Minibinder substitutions against an Aspergillus TIM barrel protein

Target, a xylose isomerase-like TIM barrel domain-containing protein from Aspergillus (possibly one domain of it): MLPASCSPPISTDDGFIEESHRAGGPNLCGFPSVFCGTISVEECPMEDIWTIATKWDIKIITFYMGNFKPRFELSKEPTPTLRLRAPNKSKTHWLEAAREIYQRLCEDGLHIAVEILDESYDFLSNI

Starting binder, 65 residues: PDEITIEVGGKTLPVRRIRPASPGDEEGPPAYELDFRALLDDSASDEERKEALRQFQRLMRELSR

Folding the sequences together gives this model.
């Protein structure tokens, strides 16, 4: 039995990814993904998340927290994800911001993936 | 409702319903997202943005029970 040492490493091996239109982790579900249900946000530190995003010069257009699945694999287990949509022109720091936001959530015991997504992909998420 | 509005600092912010992509297979309360575009310019203060977050969270609690 291996000890569960889940300390997040800082490297890309920690399940965080950067793609042309999104960044985040850990272990984001495959893209394109679809919203498939709400999760509770009553203990979510939304003001701290907003402060972190602002520090990294990310202008949040919208955010929400929910369960996401790949579009064509709806029988899979959903991935609880905080999705932030932002203009792509601020993308330089998305990976760093996503890591810091995830660390903030983990400090509260919330193991929820963080995804920062280019707002131009709105039609894939809502319609 | 598909869209609700809130007012903060004389600005109107839409709260739009998010529907699951697979109708009929998922059960759960409706989800909404707040659109912050009206507060992103330099005329809005951080206090107004935080107030919008508080009103949004209160509204979501009321809509979910």
């Amino acid at each position: 039995m291996l000890p569960a040492s889940c300390s997040p490493p800082i490297s890309t091996d920690d399940g965080f990814i950067e793609e042309s239109h999104r960044a985040g982790g850990p272990n984001l579900c495959g893209f394109p993904s679809v919203f498939c249900g709400t999760i509770s946000v009553e203990e979510c530190p939304m003001e701290d998340i907003w402060t972190i995003a602002t520090k990294w010069d990310i202008k949040i257009i919208t955010f929400y927290m929910g369960n996401f699945k790949p579009r064509f694999e709806l029988s899979k287990e959903p991935t609880p994800t905080l999705r932030l949509r932002a203009p792509n022109k601020s993308k330089t720091h998305w990976l760093e911001a996503a890591r810091e936001i995830y660390q903030r959530l983990c400090e509260d015991g919330l193991h929820i993936a963080v995804e920062i997504l280019d707002e131009s992909y709105d039609f894939l998420s809502n319609i | 409702p598909d869209e609700i509005t809130i007012e903060v600092g004389g600005k109107t912010l839409p709260v739009r319903r998010i529907r699951p992509a697979s109708p009929g297979d998922e059960e759960g309360p409706p989800a909404y997202e707040l659109d912050f575009r009206a507060l992103l310019d330099d005329s809005a203060s951080d206090e107004e943005r935080k107030e919008a977050l508080r009103q949004f969270q209160r509204l979501m609690r009321e809509l979910s029970r």

The site combines target strands carrying Val34 to Cys36 and Ile61 to Tyr64 with a helix carrying Met46, Glu47 and Trp50. It offers hydrophobic side chains, backbone groups available for hydrogen bonding and some negative charge. The binder meets the strands with its own strands, loops and first helix, and lays its second helix against the target helix.

All structures and binding effects here are computed, not measured. Substitutions are always in the binder, and each trial starts from and is compared with the current lead, initially the starting design.

Trial 1 pairs Glu26Gln with Ala31Phe and leaves the predicted stability of the complex about unchanged. Binder loop position 26 loses a marginal contact with target Cys36, while strand position 31 trades target Phe35 for Thr38 and Tyr64. Binder Pro29 loses its backbone hydrogen bond to target Thr38, and binder Glu33 its salt bridge to target Arg85. Gains and losses may cancel. Neither substitution is kept.

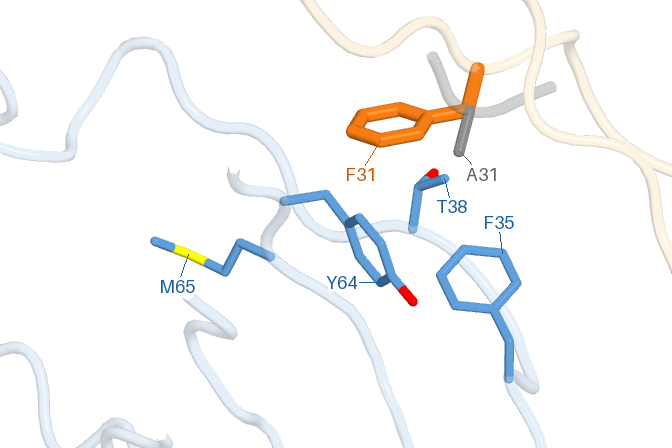
Ala31Phe near target Phe35, Thr38 and Tyr64, with the old side chain gray, the new one orange and target residues blue. Only one of the repeated predictions is pictured each time, with dashes for its possible hydrogen bonds; the text goes by what most predictions agree on, which may be fewer bonds.

With Leu40Ile introduced in trial 2, predicted affinity holds steady. This first-helix residue shifts from target Ile61 to Lys59, and binder Glu33 again loses its salt bridge. An equally sized aliphatic side chain appears tolerable here, but Leu40 stays.

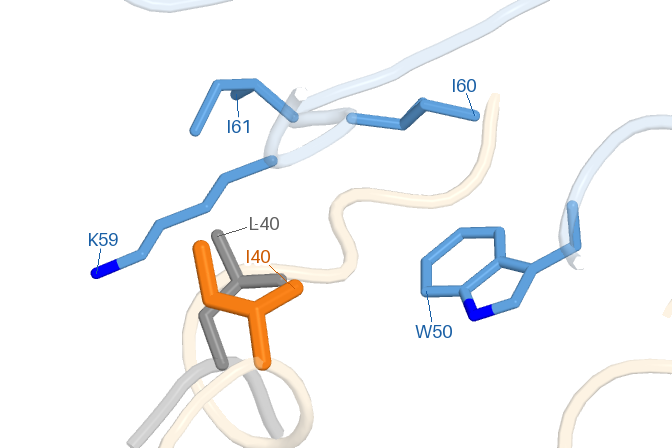
Leu40Ile beside target Lys59 and Ile61.

In trial 3, Phe36Lys sharply reduces modelled target engagement. Binder Phe36, in the loop before the first helix, lies against target Trp50, Ile61 and Phe63 and shares a backbone hydrogen bond with Ile61. The lysine variant cannot be placed reliably on the target, plausibly because a charged amine suits this hydrophobic patch so poorly. Phe36 stays.

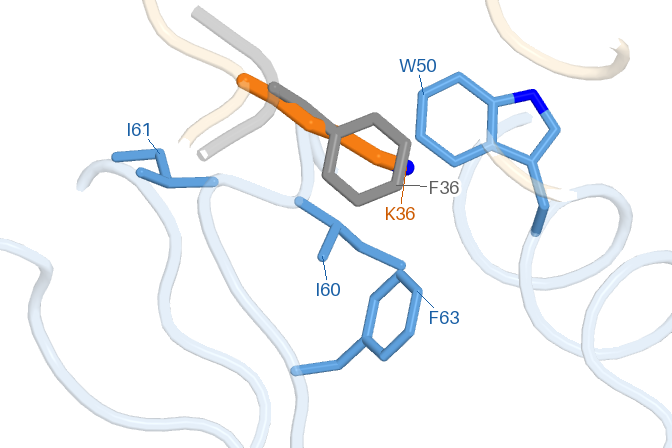
Phe36Lys among target Trp50, Ile60, Ile61 and Phe63.

Trial 4, Asp35Ala with Arg37Tyr, seems to hurt predicted binding. Binder strand position 35 only grazes target Ile61 and Thr62 either way. In the first helix, Tyr37 keeps the arginine's contact with target Ile61 and adds a hydrogen bond to target Arg85. These contacts do not explain the decline, and the pair is dropped.

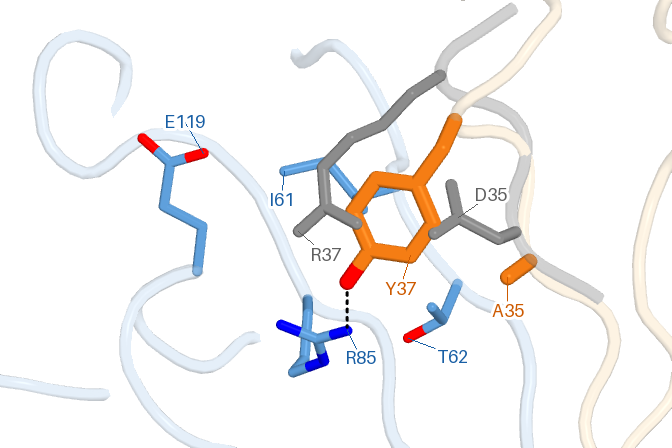
Arg37Tyr and Asp35Ala near target Ile61, Thr62, Arg85 and Glu119.

Trial 5 combines Arg49Gly and Gln57Lys and is predicted to stabilize the complex. Both sit in the binder's second helix. Gly49 gives up most of the contact with target Trp50. Where Gln57 touched only target Met46, Lys57 also reaches Val41 and Glu42 and hydrogen bonds to the backbone of Glu42 and Cys44, in an acidic loop that should suit an amine. Binder Leu34 also gains a backbone hydrogen bond with target Phe63. Neither substitution is tested alone, and both enter the current lead.

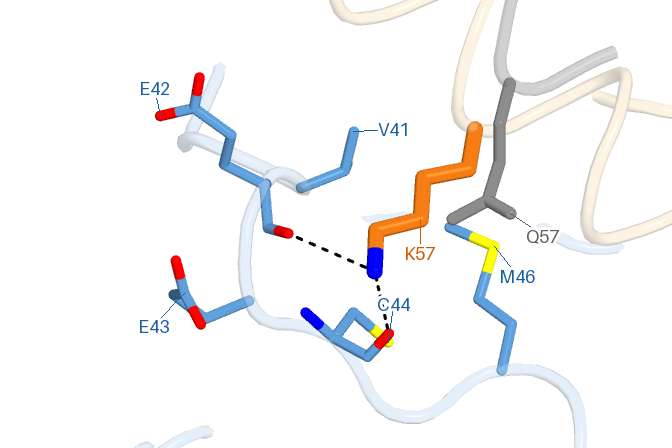
Gln57Lys beside target Val41, Glu42, Cys44 and Met46.

With Lys50Leu in trial 6, predicted affinity falls. Leucine preserves this second-helix position's packing against target Glu47 and Trp50 but cannot replace the hydrogen bond to target Thr51. Binder Asp46 and Lys57 also lose hydrogen bonds, to target Trp50 and Glu42 respectively. The lysine's polar tip seems to matter, and it is retained.

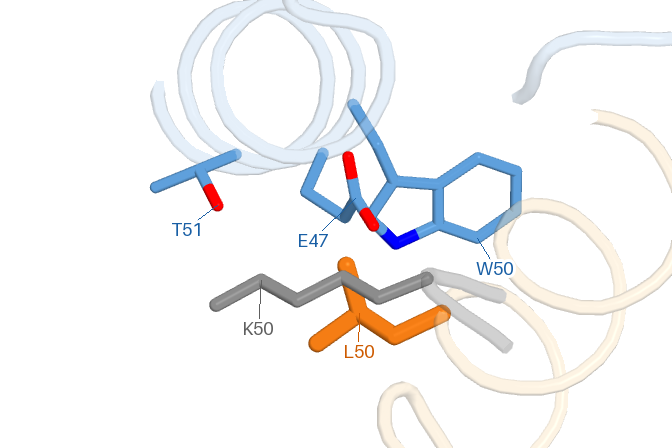
Lys50Leu beside target Glu47, Trp50 and Thr51.

In trial 7, Glu27Arg with Asp46Asn gives modelled engagement comparable to the current lead. Binder loop position 27 loses a faint contact with target Cys36. In the second helix, Asn46 keeps the aspartate's hydrogen bond to target Trp50 and adds bonds to Trp50 and Thr54. These may merely replace bonds to water. Neither change is carried forward.

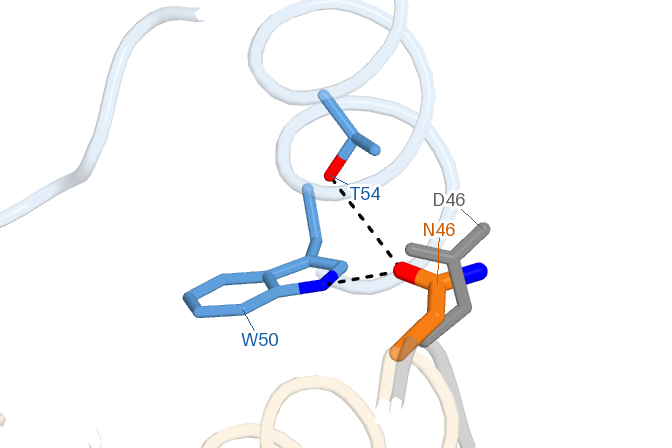
Asp46Asn beside target Trp50 and Thr54.

Trial 8, Arg54Met, seems neutral for predicted binding. This second-helix position loses its salt bridge to target Glu47 but still rests against that residue and now also against target Met46, which binder Phe56 no longer contacts. Nonpolar packing may offset the lost charge pair. Arg54 stays.

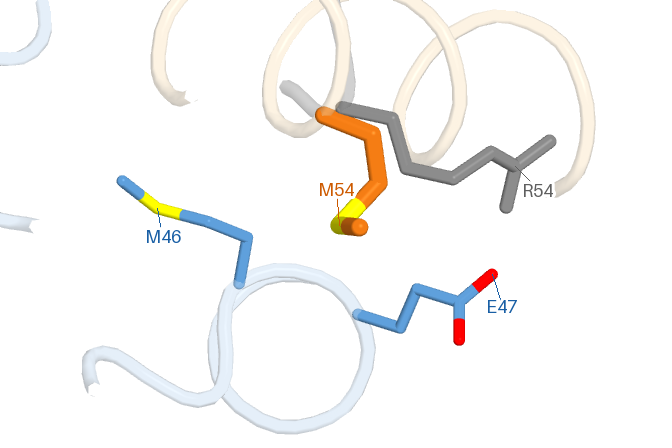
Arg54Met beside target Met46 and Glu47.

Trial 9 brings together Tyr32Ile, Leu40Val and Leu53Val and is predicted to destabilize the complex. Binder strand position 32 remains peripheral, and position 40 moves from target Ile61 to Lys59. In the second helix, Val53 keeps target Met46 and Trp50 but exchanges Phe63 for Glu47, while binder Lys57 releases target Glu42. Smaller, beta-branched side chains may fit less well, though no single one can be blamed. All are discarded.

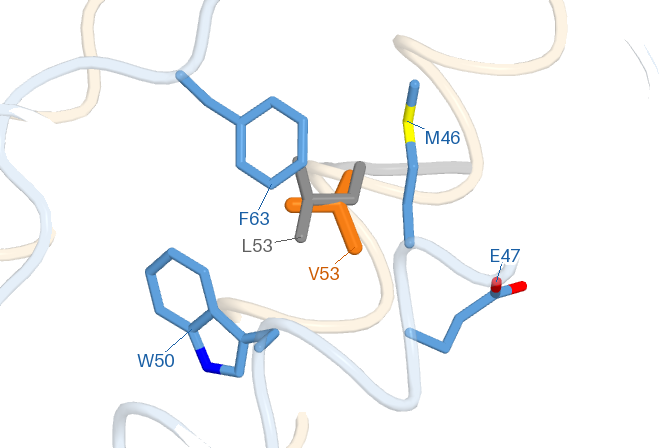
Leu53Val among target Met46, Glu47, Trp50 and Phe63.

With Pro20Ile and Asp46Arg in trial 10, computed affinity drops. Binder loop residue Ile20 sits more firmly on target Phe35 than the proline did, but Arg46 loses the hydrogen bond to target Trp50. The backbone bond between binder Leu34 and target Phe63 also disappears. The losses may outweigh the added packing, and the pair is set aside.

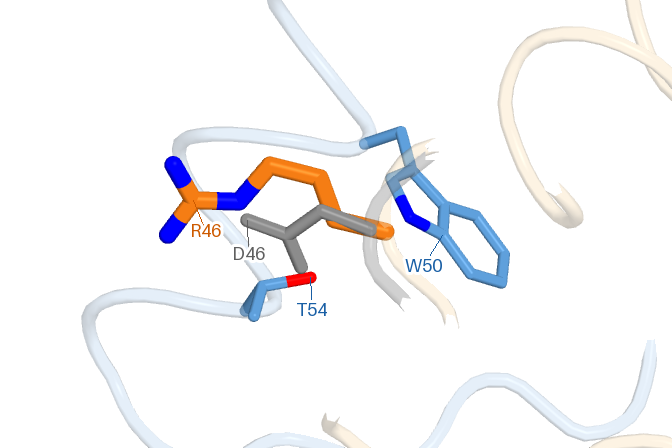
Asp46Arg near target Trp50 and Thr54.

In trial 11, Ala21Tyr improves modelled engagement. Alanine in this binder loop touches only target Val34. Tyrosine also reaches target Leu74 and restores a backbone hydrogen bond with target Phe35 seen in the starting design, while binder Pro29 settles against target Thr38. The ring probably steadies the loop by covering more hydrophobic surface. Tyr21 joins the current lead.

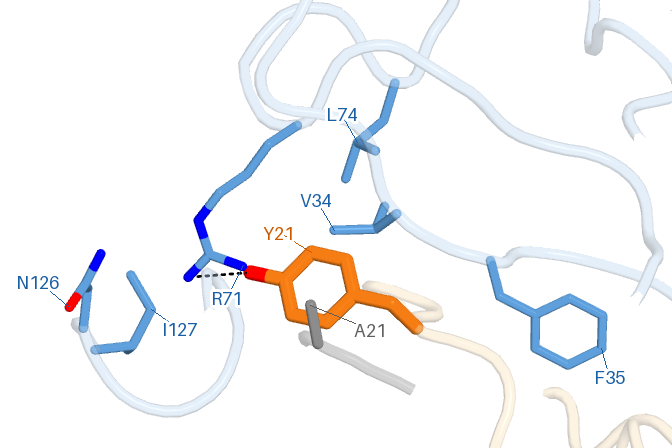
Ala21Tyr near target Val34, Phe35 and Leu74.

Trial 12, Pro29His with Lys50Arg, appears to weaken predicted binding. Binder Arg50 keeps the lysine's contacts and adds salt bridges to target Glu47 and Asp48, whereas loop residue His29 loses most of the proline's contact with target Thr38. The loop change could be the cost, but the two effects are not separated. Neither is kept.

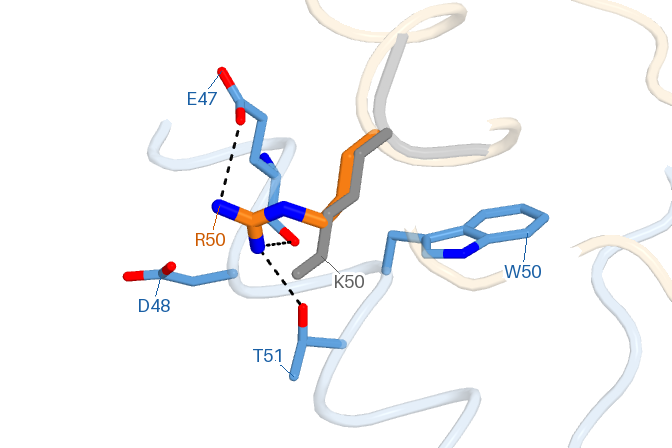
Lys50Arg beside target Glu47, Asp48, Trp50 and Thr51.

Trial 13 combines Asp35Asn, Ser45Arg and Met60Leu and leaves the modelled complex about as stable as before. Binder position 35 still rests on target Thr62, and second-helix position 60 on target Val41. Loop residue Arg45 only brushes target Trp50. A salt bridge appears between binder Arg37 and target Glu119 without evident net benefit, and the current lead stands.

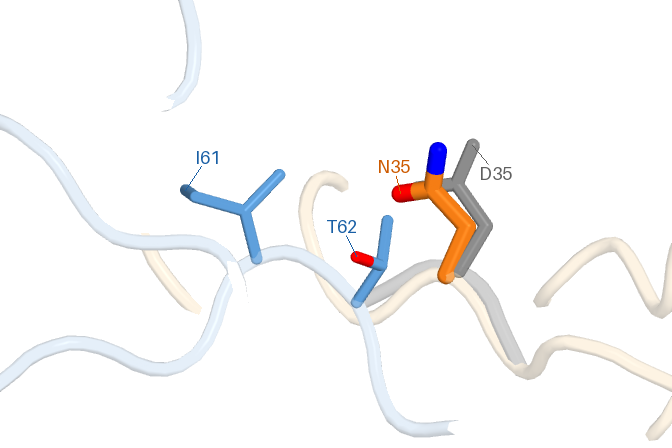
Asp35Asn beside target Ile61 and Thr62.

With Phe36Tyr in trial 14, predicted affinity falls steeply. The ring still contacts target Trp50, Ile60 and Ile61, and the backbone bond to Ile61 survives. However, binder Leu34 and Phe56 lose their hold on target Phe63, and binder Lys57 its bond to target Glu42. Together with the lysine result, this suggests a snug nonpolar pocket that resists even an added hydroxyl. Phe36 remains.

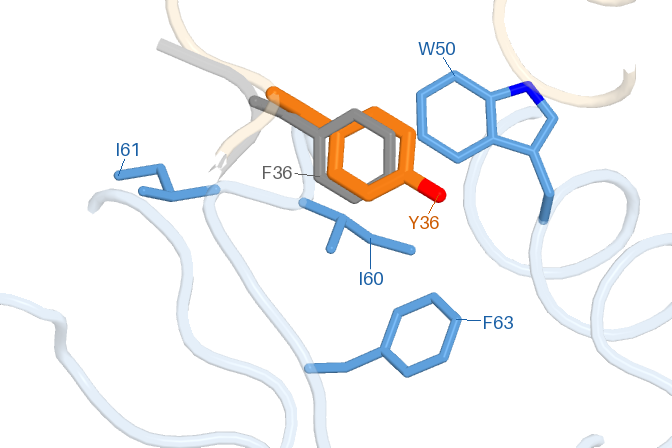
Phe36Tyr among target Trp50, Ile60, Ile61 and Phe63.

In trial 15, Arg37Phe greatly reduces computed engagement. The binder's arginine lies against target Ile61, which phenylalanine hardly reaches. A flexible, charged side chain may suit this position better than a ring, consistent with the earlier pair containing Tyr37, although so small a contact change does not explain so large a loss. Arg37 is retained.

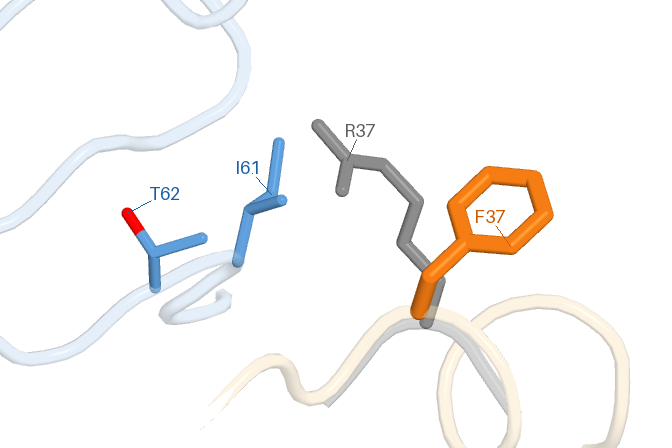
Arg37Phe near target Ile61 and Thr62.

Trial 16, Pro29Ile, seems to hurt predicted binding. Like histidine before it, isoleucine makes only glancing contact with target Thr38. New contacts from binder Asp25 to target Cys36 and binder Leu40 to target Lys59 do not compensate. Proline's constrained backbone may hold the loop in a useful shape, and it stays.

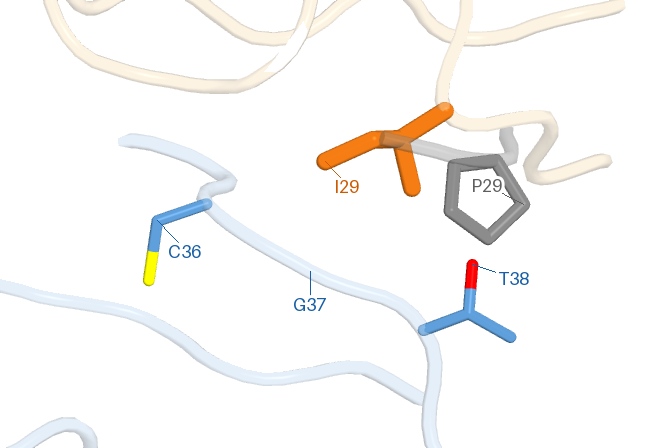
Pro29Ile near target Cys36, Gly37 and Thr38.

Trial 17, Pro20Ser, is predicted to destabilize the complex. The binder's proline covers target Phe35 and Cys36, while serine keeps only Phe35. Binder Pro29 also leaves target Thr38, and binder Phe56 leaves target Met46. Lost loop rigidity would fit both this result and the pair containing Ile20. Pro20 stays.

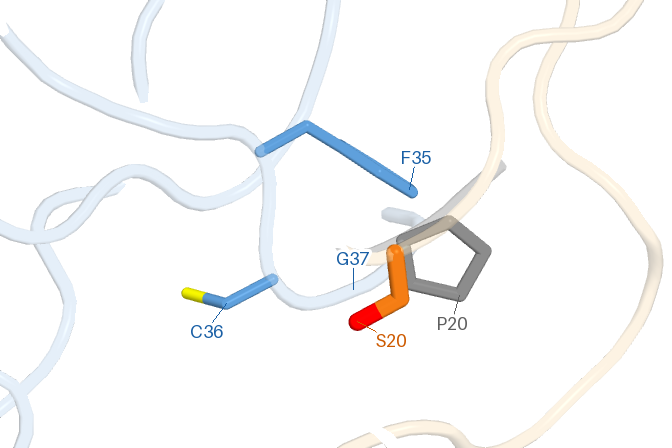
Pro20Ser beside target Phe35, Cys36 and Gly37.

With Glu33Ile in trial 18, predicted affinity declines. On the binder's third strand, isoleucine maintains packing against target Thr62 and Tyr64 and adds Phe123, but cannot hydrogen bond to Thr62. That bond appears worth more than the extra hydrophobic contact, and Glu33 is kept.

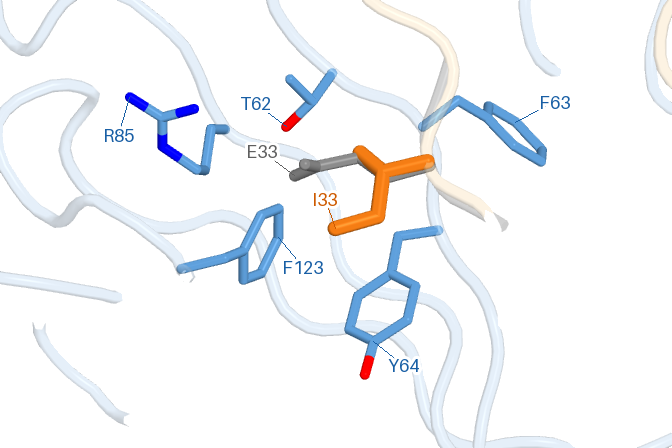
Glu33Ile near target Thr62, Tyr64 and Phe123.

In trial 19, Pro30Ser, Phe56Tyr and Met60Leu together improve modelled engagement. In the binder's second helix, Tyr56 keeps the ring contacts with target Met46 and Phe63 and adds a hydrogen bond to the Phe63 backbone. Leu60 takes over the contact with target Val41, loop position 30 remains marginal, and binder Ala31 gains target Tyr64. The new hydrogen bond is a plausible contributor, but its effect is not isolated. All three are kept.

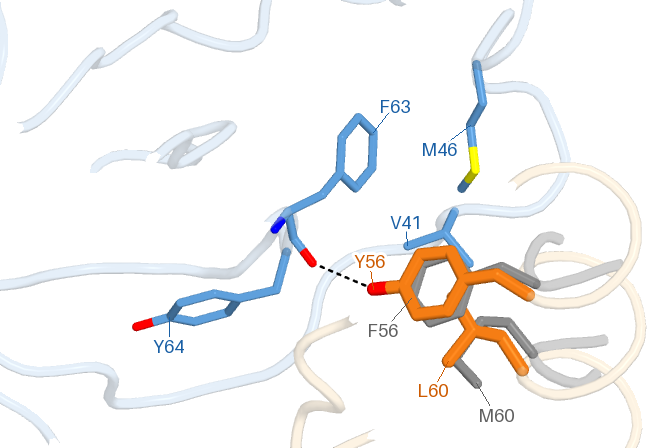
Phe56Tyr and Met60Leu near target Val41, Met46, Phe63 and Tyr64.

The best design overall carries Ala21Tyr, Pro30Ser, Arg49Gly, Phe56Tyr, Gln57Lys and Met60Leu. It is predicted to bind far better than the starting design, and its interface is modelled with confidence.

Final binder: PDEITIEVGGKTLPVRRIRPYSPGDEEGPSAYELDFRALLDDSASDEEGKEALRQYKRLLRELSR

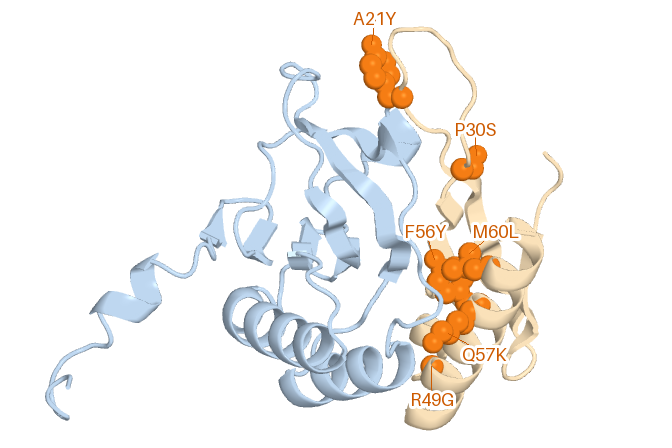
The final complex, with the target pale blue, the binder pale orange and side chains that differ from the start as orange spheres.

For this target, the predictions favor hydrophobic packing supported by hydrogen bonds to the target backbone. At the center, they favor phenylalanine at binder position 36 against target Trp50, Ile60 and Ile61, arginine beside it at 37, and backbone pairing from binder positions 34 and 36 to target Phe63 and Ile61. Along target Val34 to Thr38, they favor prolines at binder positions 20 and 29, with a tyrosine at 21 that extends to target Leu74. Binder Glu33 and Lys50 supply useful polar partners for target Thr62 and Thr51.

With evidence only from combined substitutions, the predictions also favor binder Leu53 and Tyr56 over target Met46 and Phe63, and binder Lys57 at the target's acidic loop. Binder positions 40 and 54 tolerate isoleucine and methionine respectively. The changes to avoid most are added polarity at 36 and an aromatic ring at 37, followed by replacing Pro20 or Pro29 and trading the hydrogen bonds at 33 or 50 for purely hydrophobic contact.